The target was a phosphoglycerate mutase from Leptotrichiaceae: MIVYLVRHGKTKWNLEERIQGWADSPLLPDDKSPEKAAEKLKGIHFDYVCSSDLGRAVETKRRILEILGIENEENEHPEFREVGFGVLEGMPISVLKDEYADLWRRYKTYSEDFVPSDFFEGFESVKDVKTRALGKLNEIKKIYGEDSTILVIAHGSIMSILEHDGKEIDEPAVIIENGGVLKLEI

The starting design was a minibinder of 64 residues: MKFEDFTAEDLYRLAKALRRMAKRIRNDDELLEEYHKAVRLYMRIKRYLKERGLLSREAWRKAR

The site centred on a target loop running from Val87 to Pro92. Lys12, Trp13 and Arg18 of the target lay to one side, and Glu99, Tyr100 and the stretch from Asp118 to Glu121 to the other. The binder laid its second helix across this surface, with Tyr35, His36, Val39 and Arg40 around the target's Met91, while Arg26 of its first helix paired with the target's Glu89. All structures and outcomes here were computed, and none was confirmed by experiment.

D29I/R40G was likely a large setback for predicted binding. The binder's Asp29, in the loop between the helices, had formed a salt bridge with the target's Lys12. Its Arg40 had rested against target Met91 while pairing with Glu99. Neither isoleucine nor glycine can keep such a bridge, and glycine also tends to weaken a helix. The variant could not be placed reliably, and the blame could not be divided.

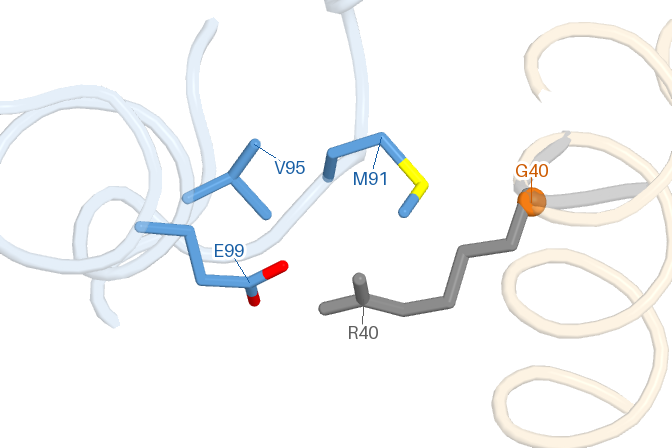
R40G, laid onto the earlier design's pose near target Met91, Val95 and Glu99, with the old side chain gray, the new one orange and the target's residues blue. Each close-up shows one of several predicted models, with close polar atoms joined by dashes; some don't hold up in repeat predictions, and the text doesn't count them.

With K50Q, the predicted association of binder and target seemed to hold. Lys50, late in the binder's second helix, had donated a hydrogen bond to the backbone of target Asp118, whereas glutamine made no lasting contact. That bond at the edge of the site was apparently worth little.

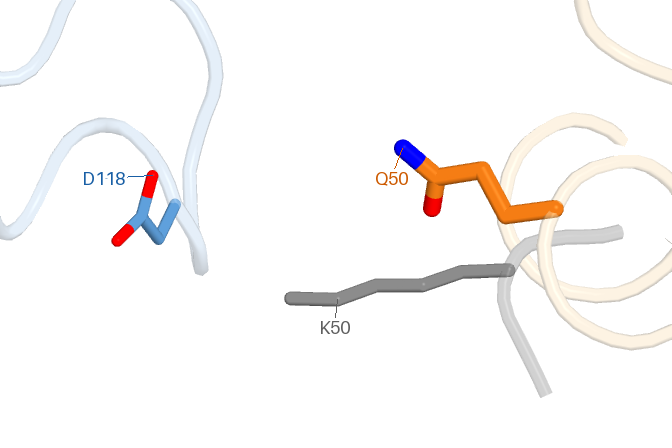
K50Q beside target Asp118.

For N27E, the computed call was worse. The binder's loop residue Asn27 had only grazed the target's Trp13 and Asp24, and with glutamate the pose became uncertain. A new negative charge near Asp24 may have been repelled, although such faint contacts left the cause open.

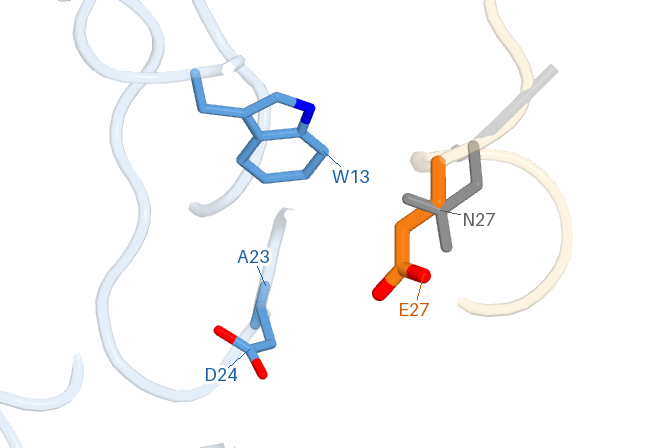
N27E with target Trp13, Ala23 and Asp24.

D29W was likely a large setback, leaving no dependable pose in the prediction. A bulky, neutral indole replaced the binder carboxylate that had paired with target Lys12. Aspartate had also sat near the like charge of target Glu16, but removing that repulsion evidently did not compensate. Together with the isoleucine variant, this suggested that the position suited a small, acidic side chain, whether for the bridge or for the shape of the loop.

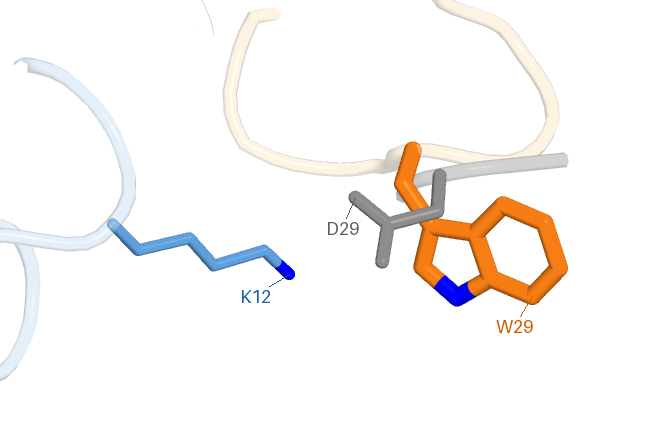
D29W beside target Lys12.

With K46Y, modelled association seemed to hold. Lys46 of the binder's second helix had hardly reached target Glu121. Tyrosine lay against that residue and hydrogen-bonded to the backbone of Ser117, and the binder's Lys50 gained a salt bridge with target Asp118. However, binder Leu32 lost its contact with target Arg18. The gains and the loss may have cancelled, and the starting design remained the current lead.

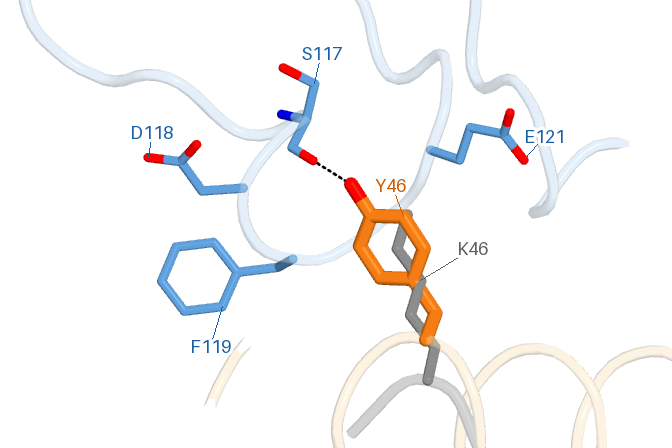
K46Y with target Ser117, Asp118, Phe119 and Glu121.

For Y12H, the computed call was better, and the variant became the current lead. Neither residue at this position in the binder's first helix kept any contact with the target. Elsewhere, binder Tyr42 settled against target Glu121, so the effect may have been indirect, but the contacts did not really explain it.

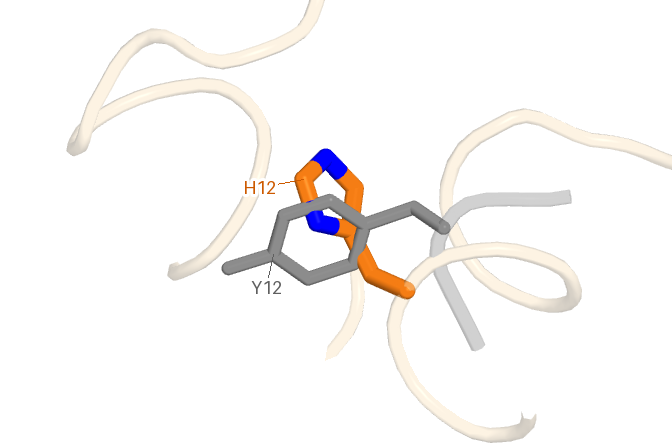
Y12H, with no target residue close enough to be drawn.

Y35F was likely an improvement in predicted binding, and it was carried forward. Tyr35, in the binder's second helix, had lain over the target's Gly90 and Met91 and hydrogen-bonded to the backbone of Glu89. Phenylalanine kept the ring contacts and gave up the bond. A hydroxyl must shed water to enter an interface, and this one perhaps did not repay the cost. The ring appeared to be the useful part.

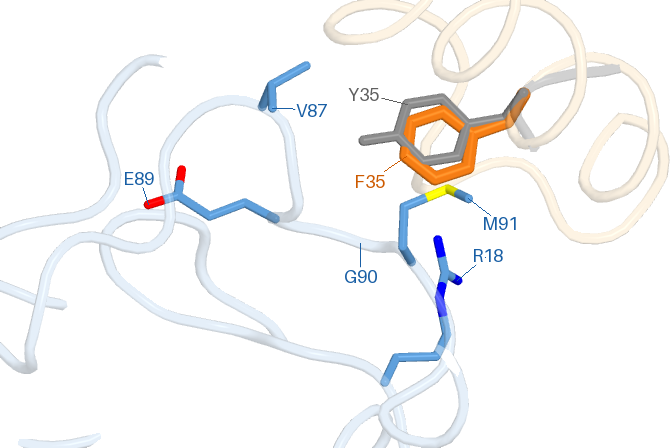
Y35F with target Arg18, Val87, Glu89, Gly90 and Met91.

With F35Y/V39A, predicted association seemed to deteriorate sharply, and no reliable pose emerged. The variant restored the hydroxyl and shortened the binder's Val39, which had nestled against the target's Val87 and Met91. Tyrosine had been compatible with a defined pose before, so suspicion fell on a hydrophobic gap left by alanine, though that change was not tested alone.

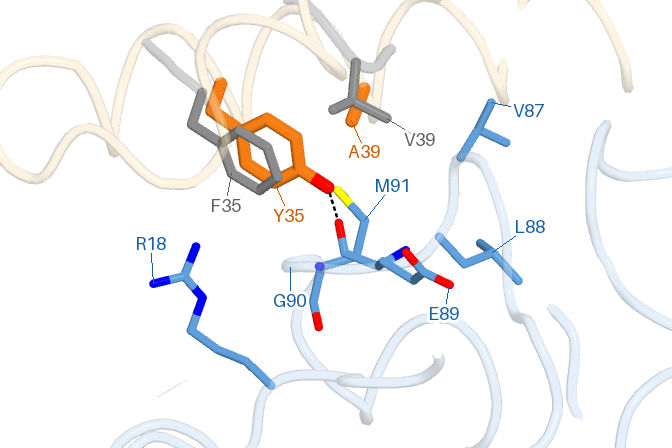
F35Y/V39A with target Arg18 and Val87 through Met91.

For F35T/R40H/M43F, the computed call was far worse. Threonine removed the binder's ring from target Gly90 and Met91, and histidine was poorly suited to replace arginine's salt bridge with target Glu99. A rigid phenyl ring also took the place of the flexible methionine that had met target Val87 and Phe120. Any of these could have accounted for the loss of a well-defined pose.

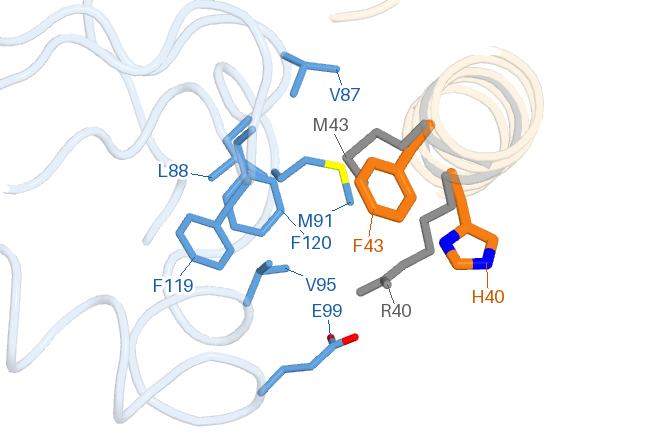
R40H and M43F, laid onto the earlier design's pose near target Val87, Leu88, Met91, Val95, Glu99, Phe119 and Phe120.

L32Y/H36Q/R47V was likely an improvement in modelled binding, and it became the current lead. All three changes lay in the binder's second helix. Leu32 had by now only brushed target Arg18, whereas tyrosine lay against Arg18 and Pro92 and hydrogen-bonded to both Arg18 and the backbone of Gly90. Gln36 kept histidine's contacts with target Met91 and Pro92. Arg47 no longer had a stable partner, and valine there found a nonpolar one in target Phe120.

The pose also shifted. Binder Tyr42 reached target Phe120 and binder Arg19 paired with target Glu121, while binder Met43 left target Val87. This variant alone could not show which change deserved the credit.

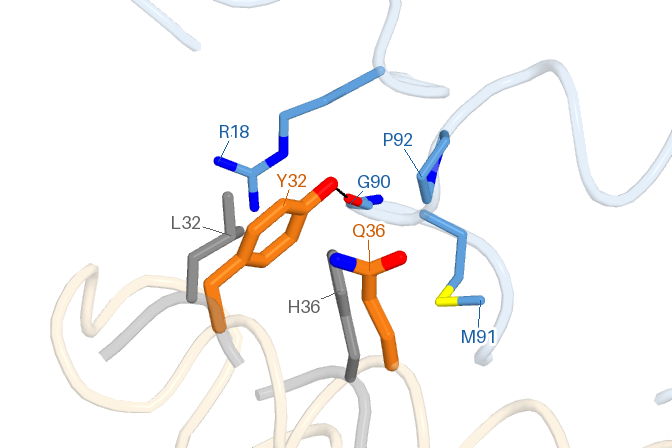
L32Y and H36Q with target Arg18, Gly90, Met91 and Pro92.

With R19A/K46S, predicted association seemed to improve, and both changes were kept. Arg19, in the binder's first helix, had touched target Val87 and formed a salt bridge with Glu121, and alanine retained only the Val87 contact. Binder Lys46 had lain along target Phe119 and Phe120, and serine touched just Phe120. Binder Arg26 and Lys50 gained packing against target Glu89 and Asp118 respectively, while a hydrogen bond from binder Tyr42 to target Glu121 was lost. Trimming long, flexible side chains may have let the helices seat better, but the two changes were not separated.

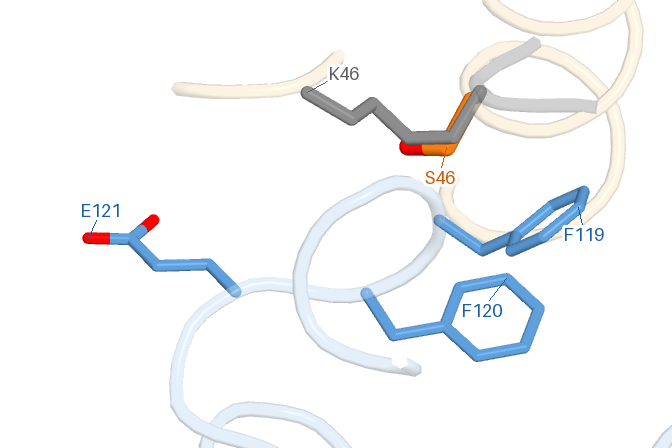
K46S with target Phe119, Phe120 and Glu121.

For L55F, the computed call was no difference. Leu55, in a loop beyond the binder's second helix, had only skimmed target Asp118, and phenylalanine found no lasting partner. Small rearrangements, including a new contact between binder Trp60 and target Glu121, brought no net gain, and leucine stayed.

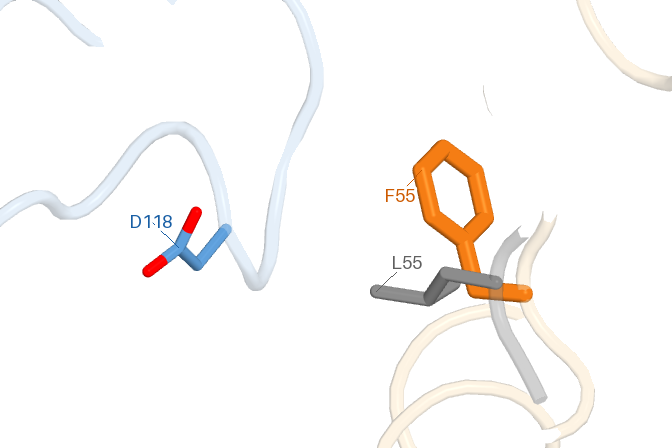
L55F near target Asp118.

Y32L was likely a large setback for predicted binding. Leucine still touched target Arg18 but could not supply the hydrogen bond to the backbone of Gly90. The binder's Asp29 also lost its bridge to target Lys12, and new contacts from the first helix to target Val87 and Glu121 did not compensate. This reversion isolated Tyr32 as important to the current lead, probably because its ring could lie against arginine while its hydroxyl reached the loop. A hydroxyl thus seemed useful here, although it had been dispensable at position 35.

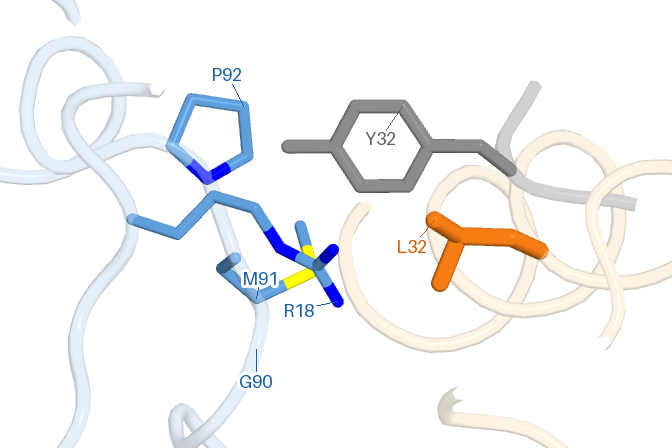
Y32L with target Arg18, Gly90, Met91 and Pro92.

With M43Q, modelled association seemed to deteriorate badly. In the current lead, the binder's Met43 sat among the target's Leu88, Val95, Tyr100 and Phe120. Glutamine, similar in length but polar, kept only Phe120 of these and hydrogen-bonded to the backbone of Phe119. The bond between binder Tyr32 and target Gly90 disappeared as well. An amide was apparently a poor substitute for a thioether in this hydrophobic pocket.

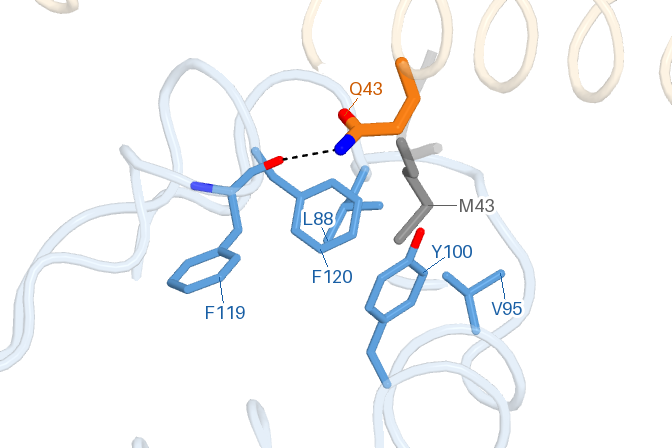
M43Q with target Leu88, Val95, Tyr100, Phe119 and Phe120.

For E34R/K50Q, the computed call was no difference, and neither change was kept. Binder position 34 stayed clear of the target with either charge. Gln50 preserved lysine's packing against target Asp118 and Phe119 but lacked its salt bridge with Asp118. As before, a positive charge at this edge appeared optional.

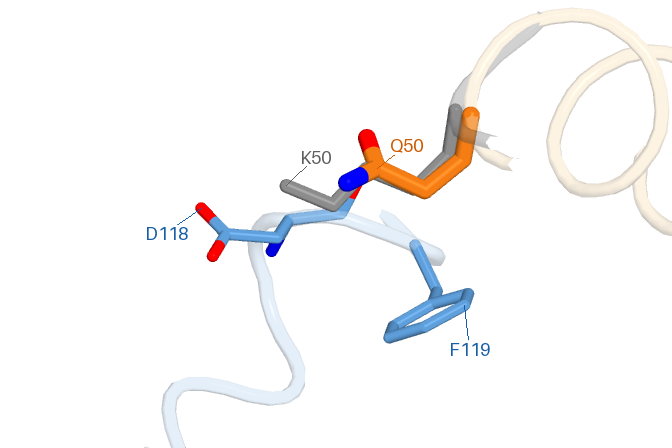
K50Q with target Asp118 and Phe119.

F35M/V39D was likely a large setback for predicted binding. Methionine still reached the target's Gly90 and Met91, though without a flat ring. Aspartate kept valine's contact with target Met91 but lost Leu88, and the bond from binder Tyr32 to target Gly90 was lost too. A charge placed against nonpolar residues was a plausible cause, but the missing ring may have contributed.

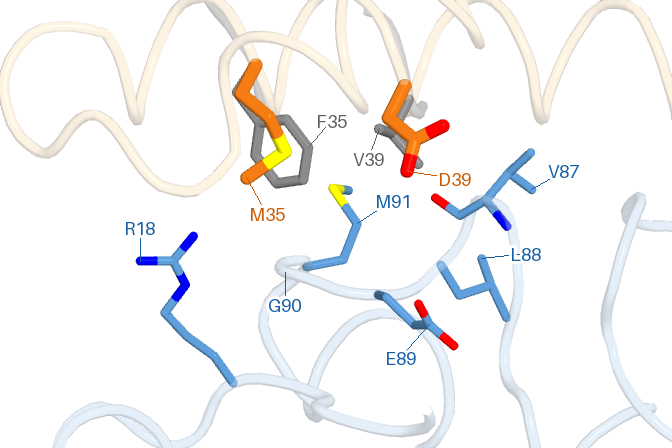
F35M/V39D with target Arg18 and Val87 through Met91.

The best design overall carried Y12H/R19A/L32Y/Y35F/H36Q/K46S/R47V. It was predicted to bind far better than the starting design, with a confidently modelled interface.

Its sequence was: MKFEDFTAEDLHRLAKALARMAKRIRNDDELYEEFQKAVRLYMRISVYLKERGLLSREAWRKAR

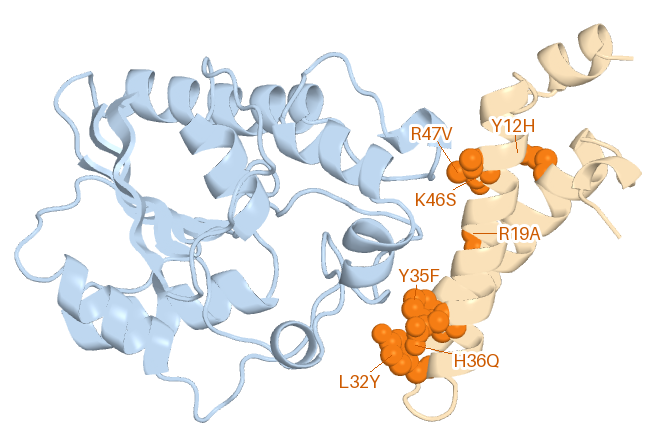
The final complex, with the target pale blue, the binder pale orange and side chains that differ from the start as orange spheres.

For this target, the predictions favored a helix presenting a nonpolar face to the loop from Val87 to Pro92 and to Phe120. The clearest preferences in the binder were tyrosine at 32, between the target's Arg18 and the Gly90 backbone, phenylalanine at 35 over Gly90 and Met91, and methionine at 43 in the hydrophobic pocket. Valine at 39 also seemed important, although it was changed only in combination. Around this core, the favored design kept Arg26, Asp29 and Arg40 paired with the target's Glu89, Lys12 and Glu99, and only Asp29 among them was tested alone. Small side chains at binder positions 19, 46 and 47 belonged to improved variants, while positions 34, 50 and 55 tolerated the changes tried.

The predictions argued against a large hydrophobic residue at binder position 29, glutamate at 27 and a polar group at 43, and less directly against shrinking or charging position 39. An added hydrogen bond or salt bridge was no guarantee of better predicted binding, especially when it came at the expense of the nonpolar core.